# Reading a minibinder interface on 6-carboxy-5,6,7,8-tetrahydropterin synthase

A loop histidine, set between an aspartate and an arginine, is the landmark of this site on bacterial 6-carboxy-5,6,7,8-tetrahydropterin synthase. Its ring offers both hydrogen bonds and a flat surface for packing. Our binder is a helical protein of 65 residues.

Target sequence: MFEICVESHFCAAHRLNNYLGACENLHGHNFKVEVVVRCKKLNQIYIGIDFKELKKYLKEILSTLDHRYLNEIDYFSKTNPTSEMIAKYIFETLKPRIKDCMLYSVSVYETPTSKVTYTED

Starting binder: GSRYLSPAEQARARRRVRRLFRRARRLRSKARKKAVLDQVAEIFSKVELDEELFEEFIELMREVR

Predicted complex (target, then binder):
């Protein structure tokens, strides 16, 4: 089993609502995003998945979030744009593009020391 | 845990953010505006935001879309 990891980043603003409505829920971040893919099989040149191609898919997804107020995006307007929901969104959107390997995890770093990782099974 | 700067450091950081906002408004290049906004976002991860700073950040981000 091989794990292939790529990372990228995006800048966004988000407001996290709670039933108390506190103003300290306003956030702007440079988010780091790490993606892990697991491959059991290698191709004819002994590669599980191309780093450049995987990173391209990730960057395309992140470009739809980059320099945005996330609360205005339909997916997040019905929920909250928490790091958890951001990680889940990226995972769900990326998963159909990963072929011949398994999308294992998406990690979203809100700060260098604080991350949320989303996995399925 | 506390991921914010001290209150005095936050006050200085907010003043720096306001200078960065003025710089971003003068720039004509979207790429250069984005770079300045990235610096603002880095500071924002360390300070409590008020509505004024937050709304100005959102306004400037819309200009670089």
């Amino acid at each position: 089993m091989f794990e292939i990891c790529v990372e990228s980043h995006f800048c966004a603003a988000h407001r996290l609502n709670n039933y108390l409505g506190a103003c300290e829920n306003l956030h702007g971040h440079n988010f780091k995003v790490e993606v892990v893919v697991r491959c059991k099989k290698l191709n004819q040149i002994y590669i599980g998945i191309d780093f450049k191609e995987l990173k391209k898919y990730l960057k395309e997804i992140l470009s739809t979030l980059d320099h945005r107020y996330l609360n205005e995006i339909d997916y997040f307007s019905k929920t909250n744009p928490t790091s958890e929901m951001i990680a889940k969104y990226i995972f769900e959107t990326l998963k159909p593009r990963i072929k011949d390997c398994m999308l294992y995890s998406v990690s979203v770093y809100e700060t260098p020391t604080s991350k949320v990782t989303y996995t399925e099974d | 845990g506390s991921r914010y700067l001290s209150p005095a450091e936050q006050a200085r950081a907010r003043r720096r953010v306001r200078r960065l906002f003025r710089r971003a408004r003068r720039l004509r290049s979207k790429a250069r505006k984005k770079a300045v906004l990235d610096q603002v976002a880095e500071i924002f991860s360390k300070v409590e935001l008020d509505e004024e700073l937050f709304e100005e950040f959102i306004e400037l981000m819309r200009e670089v879309r």

All structures here are models, and every verdict on binding comes from a prediction of the interface, not from an experiment.

That histidine is the target's His67. Binder helix 2 runs past it and along the target strand containing Gly28, His29 and Asn30. Helix 3 covers the target's Ala13, Leu26 and Tyr69, with salt bridges to Arg15 and Glu72. Replacements always refer to the binder, and each candidate is compared with the template, the best design up to that point.

## Around His67

The first candidate, D38S + R65Q, is favored by the calculation and becomes the template. Binder Ser38 preserves the aspartate's hydrogen bonds to target Asn30 and His67, so these need no negative charge. Binder Arg65 sits close to target Arg68, whereas Gln65 still lies against that arginine and also hydrogen-bonds to the His67 backbone. Relief of charge repulsion is a plausible benefit, although the replacements are not tested separately.

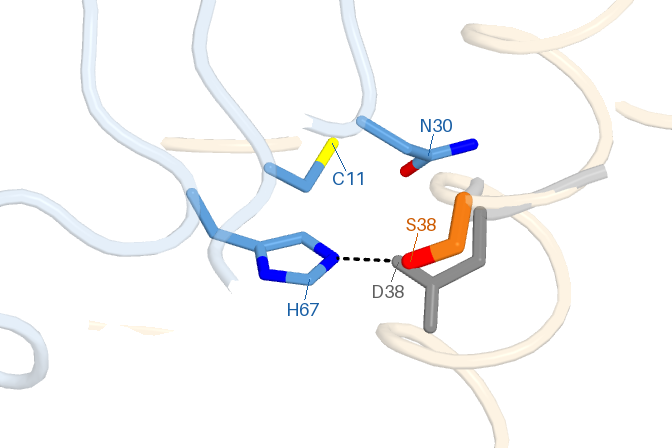
D38S beside target Cys11, Asn30 and His67, with the old side chain in gray, the new one in orange and target residues in blue. Dashes in these pictures mark polar contacts in a single prediction; the discussion ignores those that don't recur across predictions.

## The Gly28 strand and the Leu26 patch

A41N + F44L is strongly disfavored. In the template, binder Ala41 rests on target His29 and Phe44 on Gly28. The candidate cannot be placed reliably, so its contacts are unknown. Asparagine may crowd the strand, or leucine may cover the glycine less well than a flat ring.

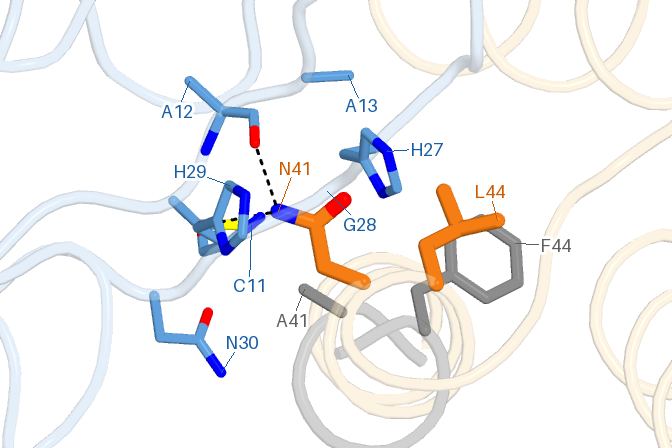
A41N + F44L near target Ala13, Gly28, His29 and Asn30.

The calculation also weighs heavily against S38D + F54I + I58T, again without a trustworthy placement. Besides restoring the aspartate, this candidate alters a hydrophobic cluster: binder Phe54 meets target Ala13, Leu26 and Tyr69, and Ile58 meets Tyr69. Isoleucine and threonine could fit this patch poorly, but the blame cannot be divided.

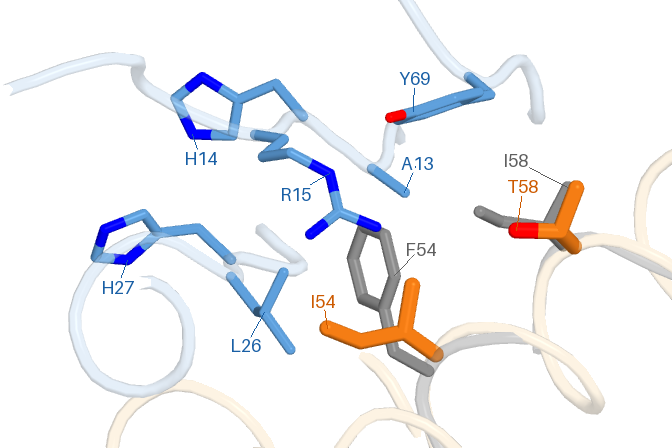
F54I + I58T, laid onto the template's pose, near target Ala13, Leu26 and Tyr69.

With F44W + D50N, the result is disfavored. Tryptophan only grazes target His27 and Gly28, where phenylalanine sits against Gly28, and binder residue 50 brushes Leu26 either way. The larger ring seems the likelier cause, since its extra surface yields no closer packing.

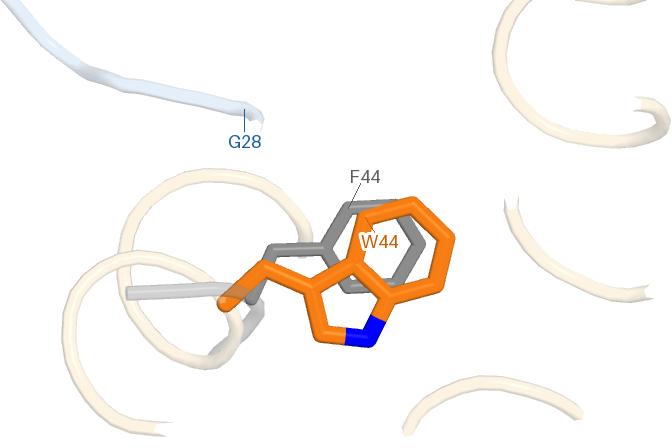
F44W next to target Gly28.

A41R + Q65R is strongly disfavored, and no dependable bound arrangement emerges. A long, charged side chain replaces the methyl group against target His29. Arginine also returns to binder position 65, presumably giving up the His67 backbone bond and renewing the repulsion with Arg68.

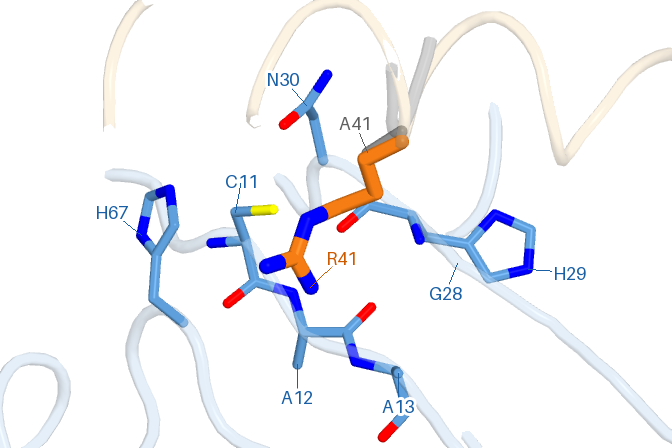
A41R, laid onto the template's pose, among target Cys11, Gly28, His29 and Asn30.

The calculation favors K46E + V47A, and both replacements are carried forward. Neither position touches the target consistently, before or after. Nearby, however, binder Ser45 gains a backbone-to-backbone hydrogen bond with target Gly28, and Ala41 takes over from Phe44 in packing against that glycine. The effect is probably indirect, through the way the end of helix 2 settles on the strand.

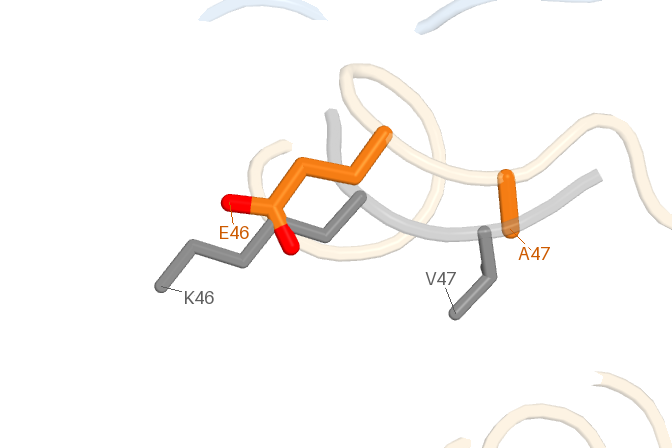
K46E + V47A, with no target residue close enough to be drawn.

## The Asp66 to Tyr69 loop and its surroundings

K34R + E42D comes out disfavored. Binder Arg34 repeats the lysine's contacts with target His67, and Asp42 keeps the glutamate's hydrogen bond to Asn30. Ser38 and Ser45 add bonds to the strand, while Met61 loses touch with target Arg68. These contacts give no clear explanation.

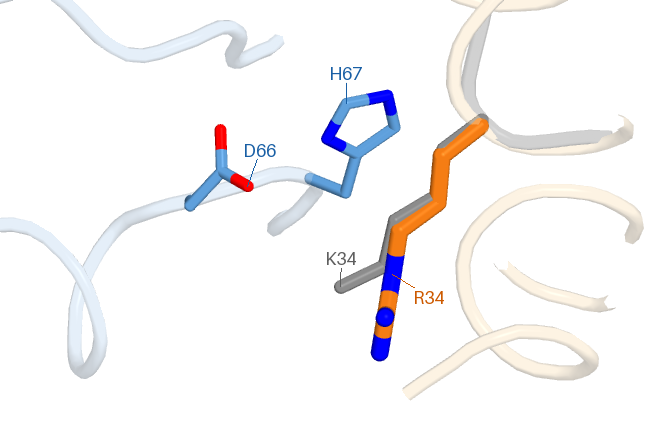
K34R beside target Asp66 and His67.

I58L + Q65V is disfavored as well. Leucine still meets target Tyr69 and valine still meets Arg68, but valine's side chain cannot replace the glutamine's hydrogen bond to the His67 backbone. Binder Met61 again leaves Arg68, which suggests that helix 3 sits less snugly on this loop.

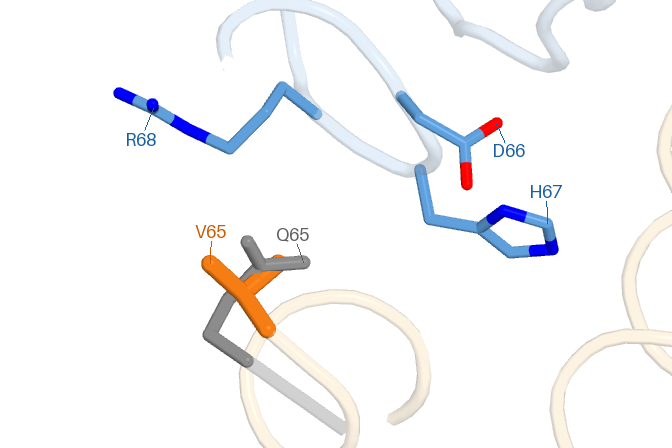
Q65V near target Asp66, His67 and Arg68.

K34R + F54A + V64T is favored by the calculation, giving a new template. This time binder Arg34 forms a salt bridge with target Asp66 while holding on to His67. Ala54 retains only Leu26 from the phenylalanine's broad footprint, and Thr64 touches His67 more lightly than valine does.

The neighbors rearrange too. Binder Phe44 and Ile58 now reach target Leu26, and Glu48 hydrogen-bonds to Asn25, while Ala41 leaves His29 and Met61 leaves Ala13. Removing the ring may let other side chains close around Leu26, although no single replacement can claim the gain.

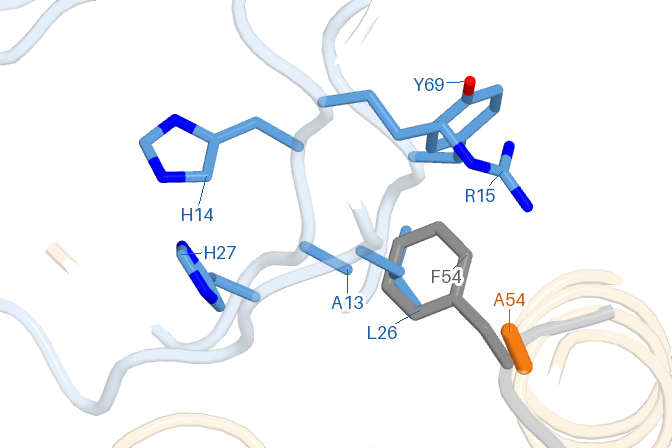
F54A facing target Ala13, Leu26, His27 and Tyr69.

The calculation disfavors R34S + I58L. Serine keeps the His67 contacts but forfeits the salt bridge to target Asp66. Leu58 meets Leu26 and Tyr69 just as isoleucine does, yet binder Phe57 comes off Ala13, and Met61 and Gln65 come off Arg68. Both candidates with Leu58 lose the contact between Met61 and Arg68, hinting that side-chain shape here helps position the helix.

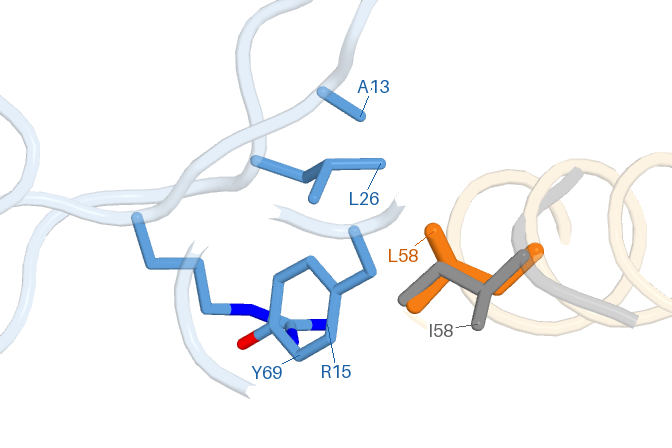
I58L among target Ala13, Arg15, Leu26 and Tyr69.

E42K + E51A + M61Q is heavily disfavored, and the model finds no convincing way to dock it. The candidate reverses the charge of the binder residue bonded to target Asn30, removes a salt-bridge partner of Arg15, and puts a polar amide where methionine lies against His67 and Arg68. Any of these could be costly.

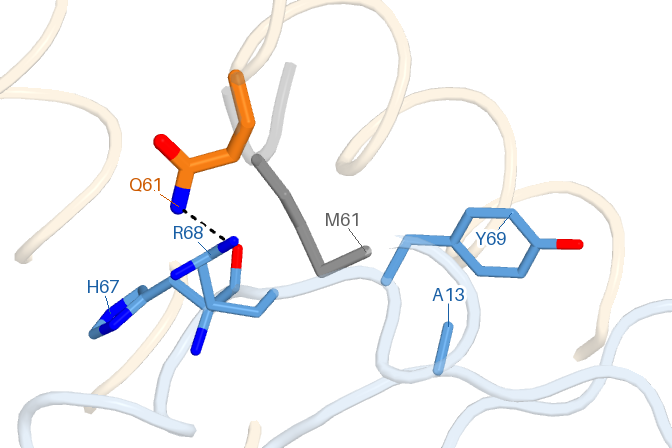
M61Q near target Ala13, His67, Arg68 and Tyr69.

## From Cys11 to Asn30

For A41L + S45Q, the calculation is strongly unfavorable. Binder Ala41 touches target Gly28, while leucine spreads over Cys11, Ala12, Gly28 and His29. Meanwhile, the Gly28 backbone bond at position 45 disappears, binder Ser38 and Glu42 lose their bonds to Asn30, and Phe44 leaves His27. The added bulk appears to prop helix 2 away from the strand.

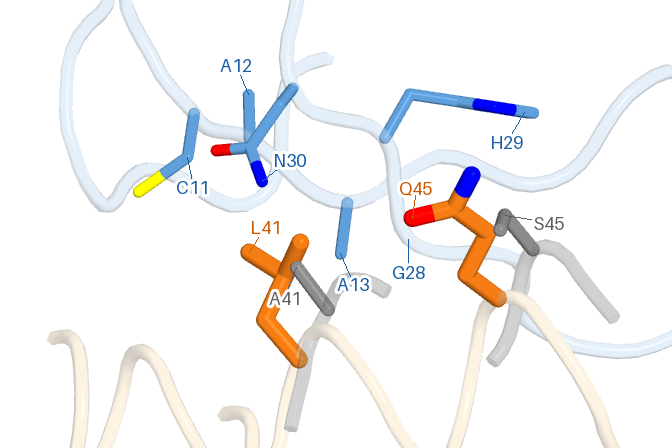
A41L + S45Q against target Cys11, Ala12, Gly28, His29 and Asn30.

E42D + A54L is disfavored by a wide margin. Asp42 still bonds to target Asn30, and Leu54 reaches His27 as well as Leu26. However, binder Phe44 shifts from Leu26 and His27 to Gly28, which Ala41 no longer touches. Leucine may disturb the packing that formed around Ala54. The shorter acid is also a suspect, since both candidates containing it are disfavored.

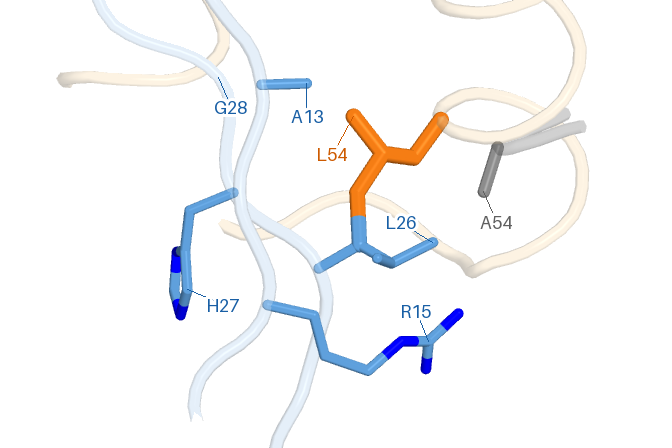
A54L near target Ala13, Leu26, His27 and Gly28.

The calculation strongly disfavors G1S + A41I. The terminal replacement gives up only a glancing contact with target Glu110, so position 41 is the probable cause. Like leucine, isoleucine reaches target Cys11, Ala12, Gly28 and His29, and once more binder Ser38 and Glu42 lose their bonds to Asn30.

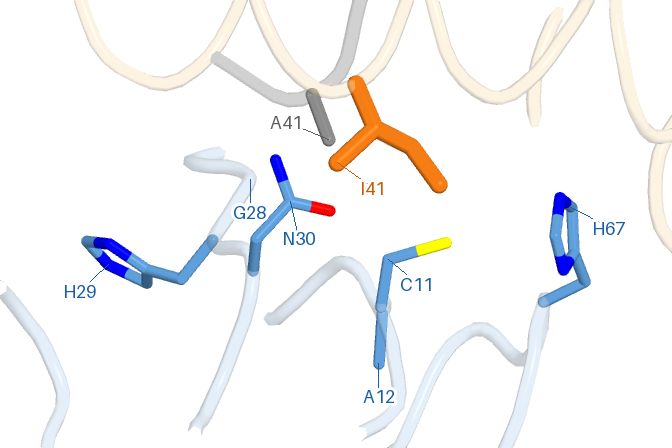
A41I among target Cys11, Ala12, Gly28, His29 and Asn30.

A41L + E48T, too, is strongly disfavored. Leu41 now lies on target Cys11, Ala12 and Ala13 instead of Gly28. Thr48 merely rests against Asn25, where glutamate hydrogen-bonds to Asn25 and His27. The backbone bonds from binder Ser38 to Asn30 and from Ser45 to Gly28 vanish as well. Extra hydrophobic contact at position 41 repeatedly comes at the expense of hydrogen bonds along the strand.

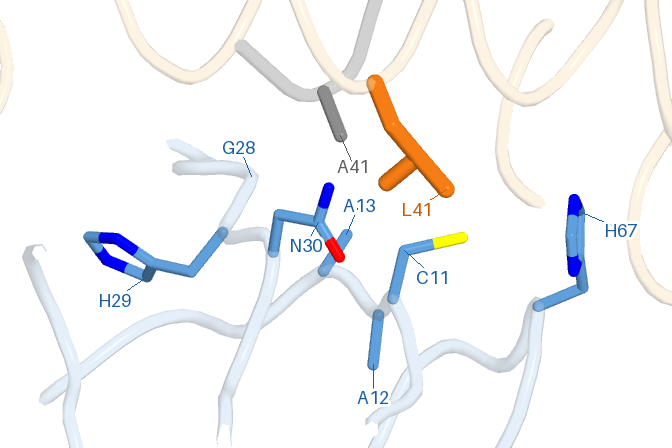
A41L beside target Cys11, Ala12, Ala13 and Gly28.

## The edges near Thr111 and Arg68

S45Q + Q65A is neither favored nor disfavored, and the template stays. With Ala41 in place, binder Gln45 keeps the Gly28 backbone bond, hydrogen-bonds to target His29 and reaches Thr111. Ala65 loses the His67 backbone bond and only skims Arg68. A gain may be offsetting a loss, or both effects may be small. Either way, this points toward Leu41 as the main problem in the earlier pairing with Gln45.

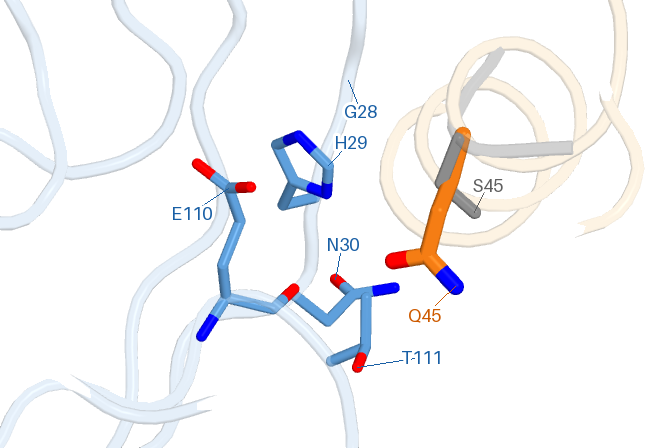
S45Q near target Gly28, His29, Glu110 and Thr111.

R3F + E51I + Q65E is sharply disfavored by the calculation. Binder position 3 has no persistent target contact in either form, and Ile51 cannot keep the glutamate's salt bridge to target Arg15. Glu65 does pair with Arg68, but it loses the His67 backbone bond and approaches the negative Glu72. A new salt bridge has to be judged together with the charges around it.

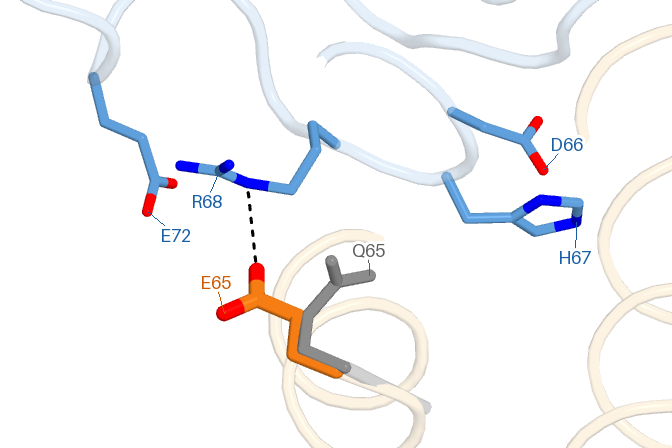
Q65E among target Asp66, His67, Arg68 and Glu72.

## What the target asks of a binder

The best design carries K34R + D38S + K46E + V47A + F54A + V64T + R65Q. The calculation strongly favors it over the start and models its interface with confidence.

Final binder: GSRYLSPAEQARARRRVRRLFRRARRLRSKARKRAVLSQVAEIFSEAELDEELAEEFIELMRETQ

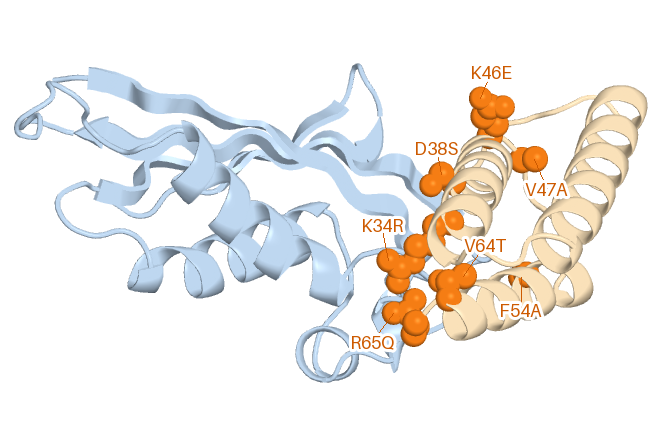
The whole final complex, with the target in pale blue, the binder in pale orange and side chains that differ from the start as orange spheres.

Along the target's Gly28 to Asn30 strand, the predictions favor a close approach by helix 2. The clearest preference is for alanine at binder position 41, since every candidate with a larger residue there is strongly disfavored. Around it, Ser38 and Glu42 bond to target Asn30, Ser45 to the Gly28 backbone, and Glu48 to Asn25 and His27. Position 45 appears to have room for glutamine.

On the hydrophobic patch, the predictions favor binder Phe44, Ala54 and Ile58 gathered around target Leu26, with Phe57 on Ala13 and Met61 against His67 and Arg68. At the margins, they favor complementary charges: binder Arg34 for target Asp66, Glu51 and Glu55 for Arg15, and Arg62 for Glu72. Position 65, near both Arg68 and Glu72, seems best served by a neutral hydrogen-bond donor such as glutamine.

Most of these preferences are inferred from combined replacements. With that caution, the predictions argue against bulk at binder position 41, tryptophan at 44, leucine at 54 or 58, a charge at 65, and giving up the glutamates at 42, 48 and 51.